# Editing a nanobody against a bacterial STAS/SEC14 domain-containing protein

The target is a bacterial STAS/SEC14 domain-containing protein.

Target sequence: MTPSTQLDFLDLSHRPDLGIVAARWTRPTASHELRAGYHEMLRYATSCDSCTRWLIDSRRRVQVDLRDVHWLTEEFYPTLRRHLNAHVYVAFLIAPYQAGHVHDDSLPALPYTHGDYCSLNQFVDEGEAVRWLVSRQA

Starting nanobody, numbered sequentially: EVQLVESGGGLVQAGGSLGLSCSASGLIFRLVVMGWYRQAPGKQREFVARINLDGSTNYADTVKGRFTISRDNAKNTVYLQMNSLKPEDTAVYYCSSLNALAQTYWGQGTLVTVSS

The two are predicted to dock like this:
Amino acid sequence: MTPSTQLDFLDLSHRPDLGIVAARWTRPTASHELRAGYHEMLRYATSCDSCTRWLIDSRRRVQVDLRDVHWLTEEFYPTLRRHLNAHVYVAFLIAPYQAGHVHDDSLPALPYTHGDYCSLNQFVDEGEAVRWLVSRQA
Amino acid sequence: EVQLVESGGGLVQAGGSLGLSCSASGLIFRLVVMGWYRQAPGKQREFVARINLDGSTNYADTVKGRFTISRDNAKNTVYLQMNSLKPEDTAVYYCSSLNALAQTYWGQGTLVTVSS
């Protein structure tokens, strides 16, 4: 029996009743951990009937390396369509302080679409994030 | 450290025009969605305009046809050209950037006052 590799910085779960994969960062990560985490999300989603509705809980991971922004934008997100053969919807769950100084009913950003590959959105409330994901057509 | 610095605010007569700019540093400008929001006294901060990575744009219905967002990736600068200004456009205007990790950064804002 080959032991499986466990990522101590990322918890993955599947809600098959909702068609959602949840990825929860458990601590701040180095760049190699962030990239390994995103690759594991794709592997996990593929094993979950190629799930295209992702909840990413980023409340405990706050740091951004510029090279990681580049990697996500230019390499990772464009490959999602090839691997999942569908448009992927990603809801980021963020802490209220990460949302900025807006009115208490508002988020600081509108839905963000990256090419034809994926749509990103952000929420401070998990219930709202889940409702947004469920409303997307797979 | 991401820094967004707005400029170009001021006092303008109704029907006039004003151009805002926002200089960005500490980010890879071509890889972020840039936007403008505004907040009038006693109101929520509201969306004004967004320019995506591919150059496509979105506008709030209240400004469509009067405002134009544009970006110059070589200068790391986003612009908001505001025409046919109305007193209702009076607000503090904030520049924003949104990256692929769903992180939003804000400028400190520039005041636009439209007198009747």

All structures and binding effects described here come from computation rather than measurement.

## V33M

Binder V33, in the first binding loop (CDR1), rests against target Y112. After V33M, how well does the nanobody bind?

Prediction: Probably about as well as before. Methionine keeps that contact, and binder R50 gains a hydrogen bond to the backbone of target L110. A longer nonpolar side chain seems tolerated, but the starting design remains the running best.

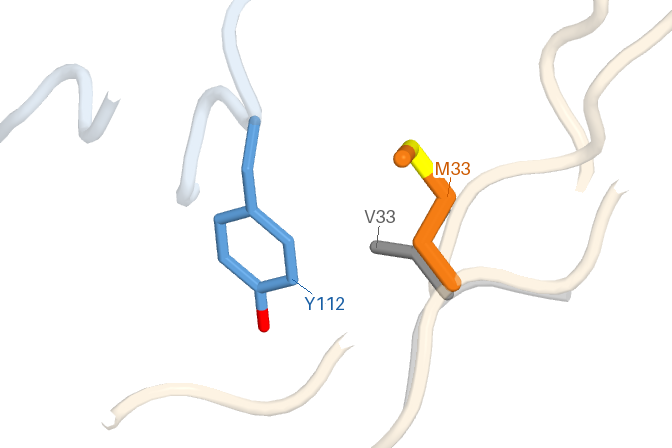
V33M beside target Y112, with the old side chain gray, the new one orange and target residues blue. In every panel, a dashed line is a polar contact in that particular model; some don't hold up in repeat predictions, and the text doesn't count them.

## Y105I

Binder Y105, in CDR3, has no stable contact with the target. What effect does Y105I have?

Prediction: Neutral, with binding essentially unaltered. Isoleucine finds no partner either, which may explain the indifference despite some shuffled contacts elsewhere. The edit is dropped.

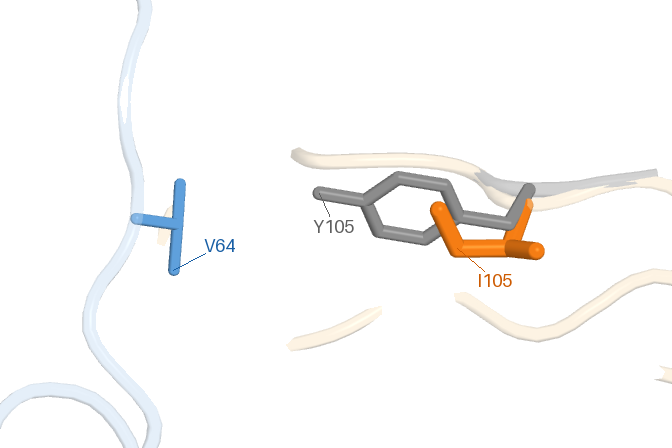
Y105I near target V64.

## G26V

Binder G26, in CDR1, only grazes target L66. Would you expect G26V to help engagement?

Prediction: No, it should hinder it. Valine makes no lasting contact, binder I28 loses target L66, and binder Q103 loses its hydrogen bond to the backbone of target V62. Glycine may permit a loop shape that valine resists.

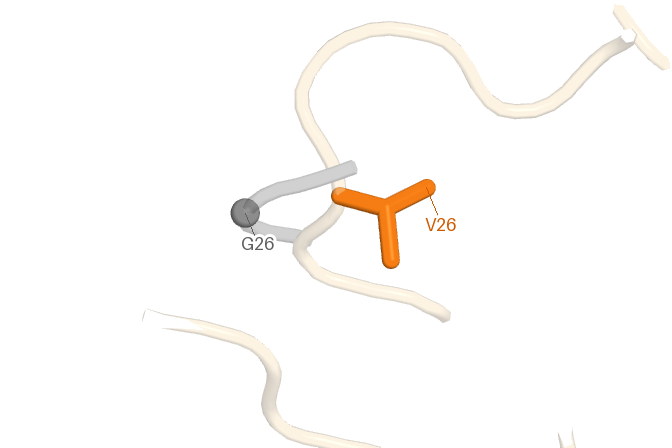
G26V, with no target residue close enough to draw.

## A102F

Binder A102, in CDR3, sits against F92 on a target strand. Does A102F strengthen or weaken the complex?

Prediction: It weakens it. The ring keeps target F92 and also reaches Y112, L120, N121 and Q122. These added contacts do not explain the loss, though fitting so much bulk may strain the loop.

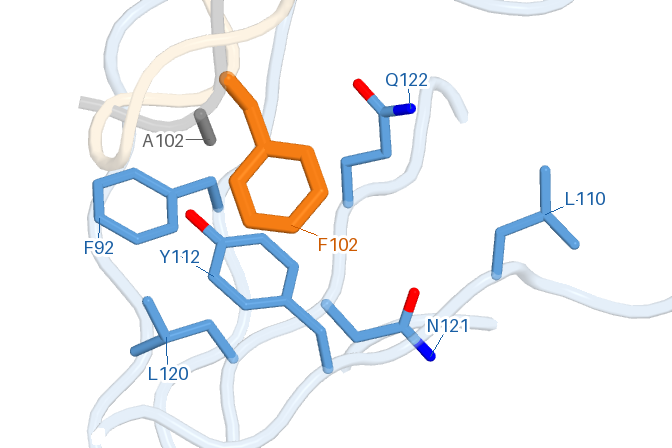
A102F among target F92, L110, Y112, L120, N121 and Q122.

## A100P

The backbone of binder A100, in CDR3, hydrogen-bonds to target Y77. How well does the A100P mutant bind?

Prediction: Probably less well than the running best. No reliable bound structure emerges. Proline restricts the backbone and removes its amide hydrogen, either of which could disturb this stretch of the loop.

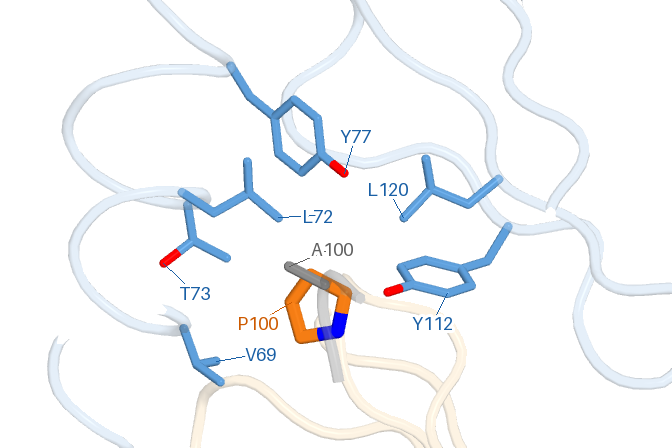
A100P with target V69, L72, T73, Y77, Y112 and L120.

## L53A/A102G

Binder L53, in CDR2, touches target Y112, while binder A102 meets target F92. What is the effect of shortening both through L53A/A102G?

Prediction: Strongly unfavourable, as binding suffers greatly. The mutant cannot be placed with confidence. Lost nonpolar packing or a floppier CDR3 could be responsible, but neither edit can be blamed alone.

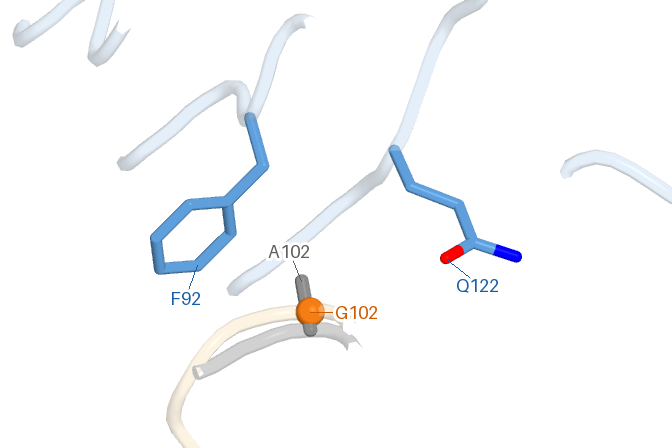
A102G beside target F92 and Q122.

## I28M/A102I

Binder I28, in CDR1, lies against target L66 and H70, and binder A102 against target F92. Should I28M/A102I help the nanobody engage?

Prediction: No, it should hinder engagement severely. The bound arrangement is uncertain. Branched isoleucine may crowd the target strand, although the methionine could also contribute.

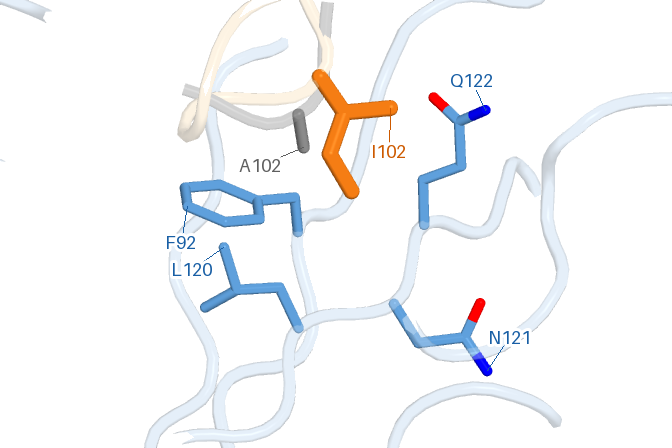
A102I with target F92, L120, N121 and Q122.

## R30K

Binder R30, in CDR1, forms a salt bridge with target E74. Does R30K strengthen or weaken the complex?

Prediction: It does neither. Lysine keeps the positive charge but holds no steady contact, and a few contacts elsewhere disappear too. The salt bridge therefore seems dispensable here. The running best keeps its arginine.

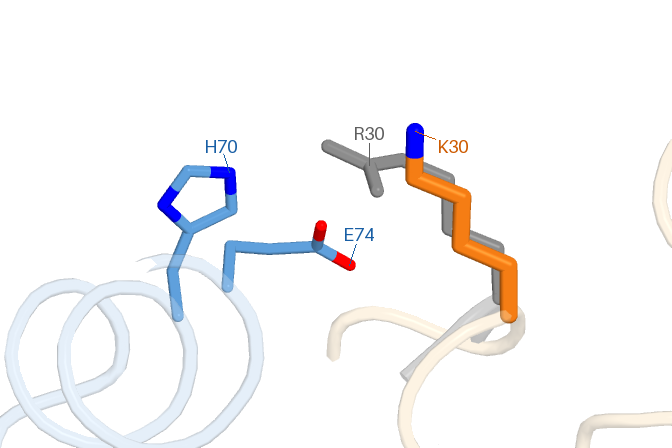
R30K near target H70 and E74.

## N99V

Binder N99, in CDR3, leans on V69 in a target helix. After N99V, how well does the nanobody bind?

Prediction: Probably far less well than before. There is no dependable model of the complex. Despite its nonpolar neighbour, this position may need a polar side chain, or may not tolerate branching next to the backbone.

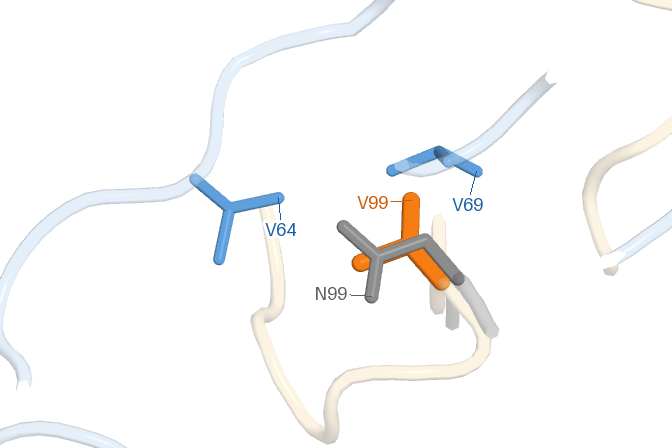
N99V with target V64 and V69.

## L101F/T104I

In CDR3, binder L101 nestles among target L34, Y38, V64 and L72, while binder T104 just brushes target Q98 and Q122. How does L101F/T104I affect binding?

Prediction: Favourably, and this mutant becomes the running best. Binder F101 keeps leucine's partners and adds target D68 and V69, while binder I104 meets target A99. Binder A100 gains target L72, though Q103 loses its bond to target V62. The ring plausibly fills a largely hydrophobic pocket better, but the gain belongs to the pair.

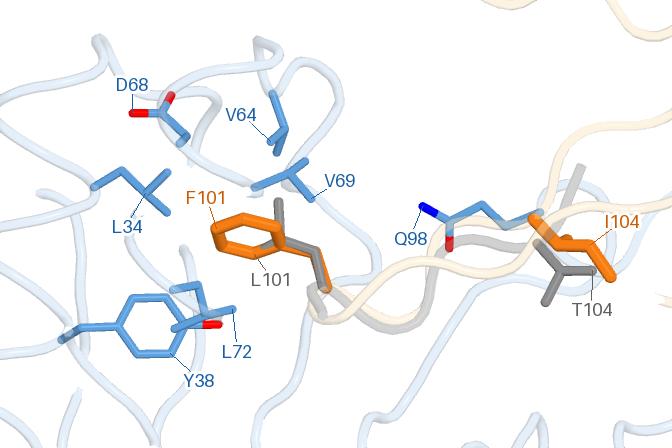
L101F/T104I with target L34, Y38, V64, D68, V69, L72 and Q98.

## N99D

In the new running best, binder N99 still touches target V69. Would you expect N99D to help engagement?

Prediction: Yes, it should help, and the edit is carried forward. Aspartate keeps that contact, and binder Q103 gains a hydrogen bond to the backbone of target V64. Unlike valine, aspartate preserves asparagine's shape and stays polar. No salt bridge appears, so it may act by settling the loop.

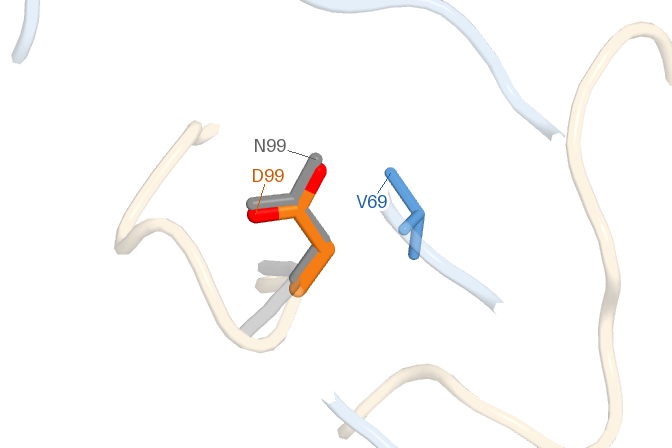
N99D beside target V69.

## I28R

Binder I28 now rests on target L66. Does I28R strengthen or weaken the complex?

Prediction: It weakens it greatly. No trustworthy binding geometry is found. A long, charged side chain is probably a poor substitute for compact nonpolar packing against leucine.

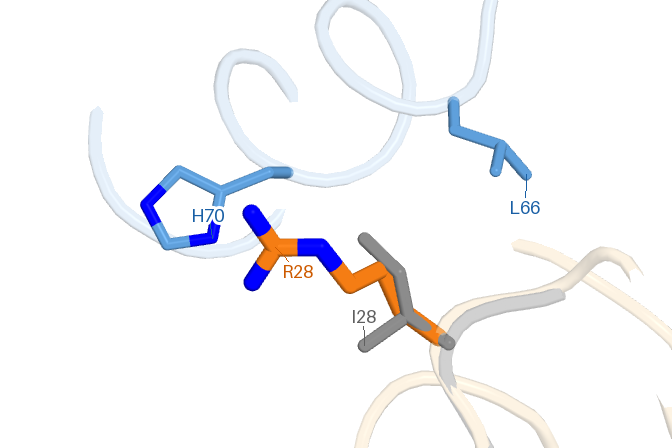
I28R near target L66 and H70.

## F101Y

Binder F101 contacts target L34, Y38, R61, V64, D68, V69 and L72, and its backbone hydrogen-bonds to R61. How well does the F101Y mutant bind?

Prediction: Probably less well than the running best. Tyrosine keeps the backbone bond but loses target D68 and V69, while binder A100 and I104 lose target L72 and Q122, respectively. The added hydroxyl may be costly to bury in this pocket.

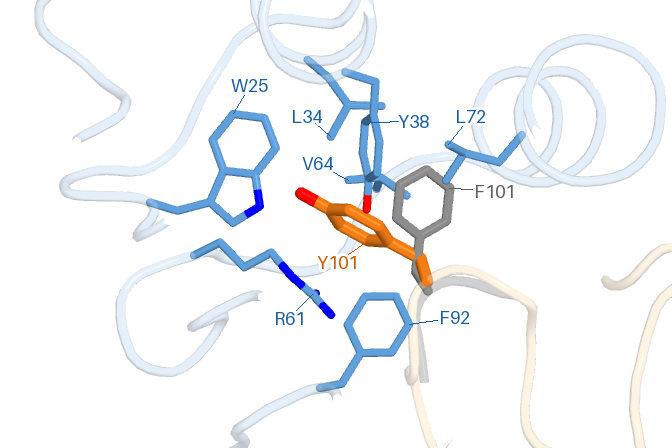
F101Y among target W25, L34, Y38, R61, V64, L72 and F92.

## L31S

Binder L31, in CDR1, lies across the target's helical H70, T73 and E74. What is the effect of L31S?

Prediction: Highly unfavourable, with binding much reduced. The serine residue hydrogen-bonds to target H70 and T73, but the nanobody shifts, breaking the binder R30 salt bridge and the Q103 bond to target V64. The new polar contacts apparently cannot replace leucine's bulk in positioning the binder.

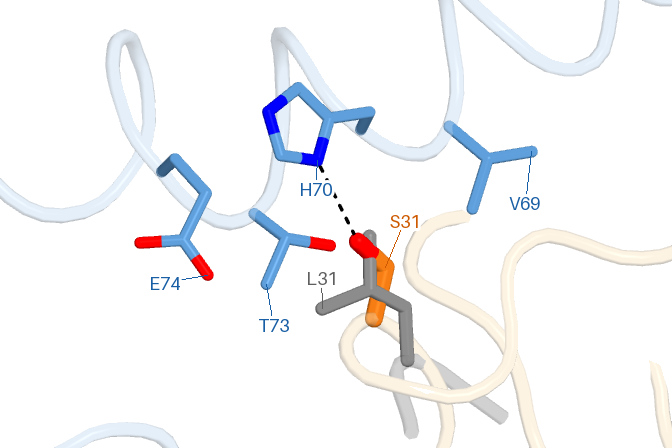
L31S with target V69, H70, T73 and E74.

## A102V

Binder A102 still meets target F92. Should the modest enlargement A102V help engagement?

Prediction: No, it should hinder it. Valine touches target F92 and Q122, while binder L98 loses its contact with Q122. Together with A102F, this suggests that the site suits a small side chain.

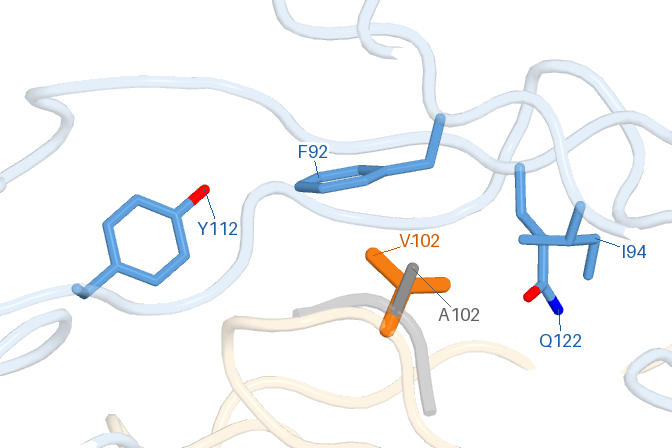
A102V with target F92, I94, Y112 and Q122.

## V33T

In the running best, binder V33 has no consistent target partner. Does V33T strengthen or weaken the complex?

Prediction: It weakens it. The threonine and binder L53 gain target Y112, and binder Y37 gains target L110, so contacts do not account for the loss. Since methionine is tolerated in the starting design, polarity may be the problem.

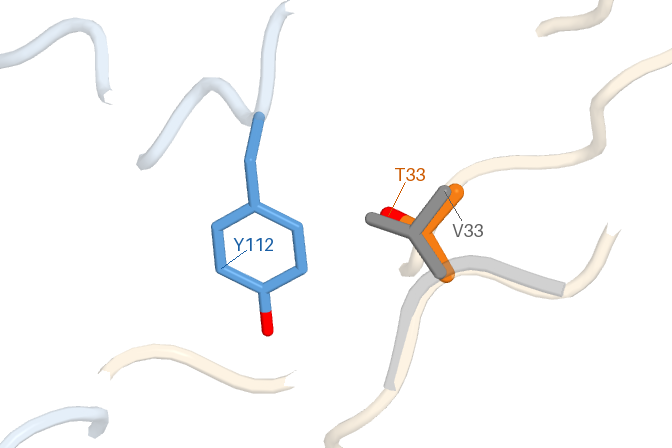
V33T beside target Y112.

## L27F/F101W

Binder L27, in CDR1, skims target L66, while binder F101 occupies the pocket around target L34, Y38 and L72. After L27F/F101W, how well does the nanobody bind?

Prediction: Probably far less well than before. Its position on the target is unresolved. Tryptophan may overfill the pocket, but its effect cannot be separated from that of L27F.

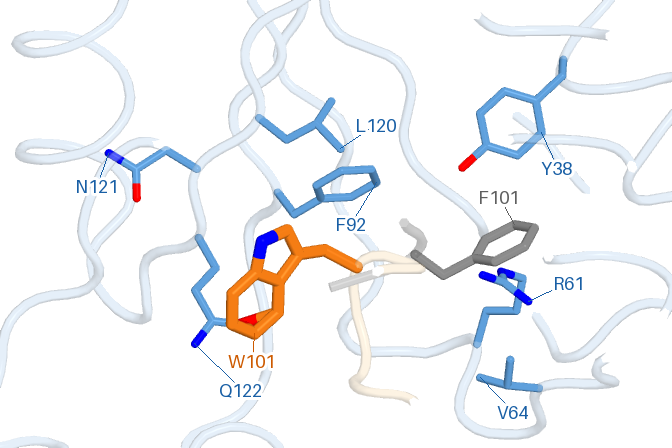
F101W with target Y38, R61, V64, F92, L120, N121 and Q122.

## L98A

Binder L98, in CDR3, presses against target Q122. What effect does L98A have?

Prediction: Favourable, as binding improves, and the edit is kept. Alanine only lightly touches the target loop from P108 to P111. However, binder V33 now meets target A109 and P111, and binder Y37 hydrogen-bonds to the backbone of target S106. Removing bulk may let that loop settle against the nanobody.

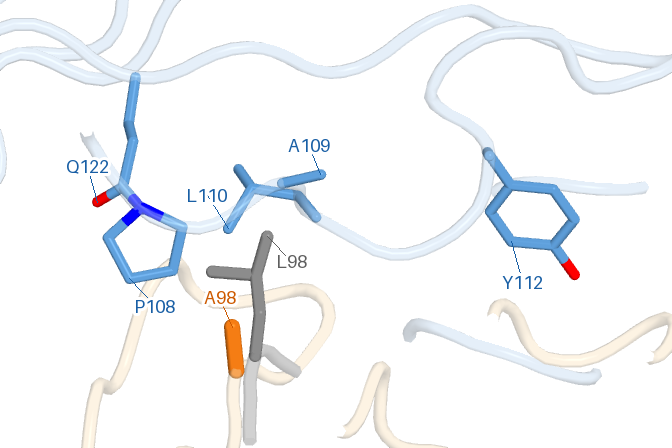
L98A with target P108, A109, L110, Y112 and Q122.

## What this target wants from a binder

The best design overall carries L98A/N99D/L101F/T104I. It is predicted to bind far better than the start, with a confidently modelled interface.

Final sequence: EVQLVESGGGLVQAGGSLGLSCSASGLIFRLVVMGWYRQAPGKQREFVARINLDGSTNYADTVKGRFTISRDNAKNTVYLQMNSLKPEDTAVYYCSSADAFAQIYWGQGTLVTVSS

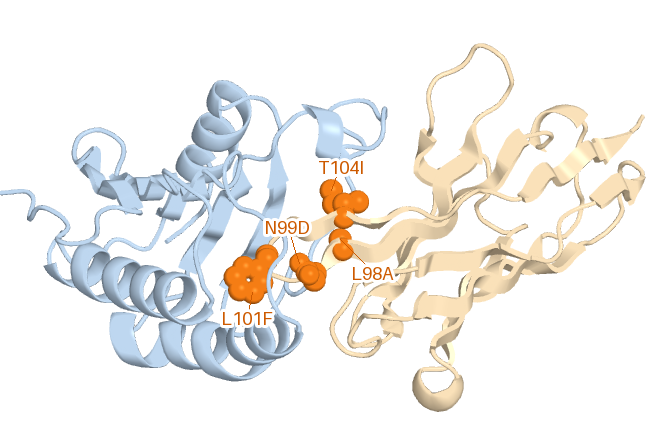
The final complex, with the target pale blue, the binder pale orange and the side chains of L98A/N99D/L101F/T104I as orange spheres.

The predictions favour an interface centred on CDR3. Binder F101, introduced together with nonpolar I104, fills the pocket lined by target L34, Y38, V64, V69 and L72. Around it, they favour alanine at binder position 98, aspartate at 99, alanine over proline at 100, and alanine at 102 against target F92.

In CDR1, they favour glycine at 26, hydrophobic I28 and L31 against the target's helical surface, and a nonpolar residue at 33. The binder's framework residues Y37, Q44, R45 and W106 extend the interface along the target loop from H101 to P108.

The changes to avoid, on these predictions, are charge at binder position 28, a small polar residue at 31, a hydroxyl at 33 or 101, valine at 99 and extra bulk at 102. More contacts alone do not ensure better predicted binding, and a smaller side chain can help where it appears to give the target room.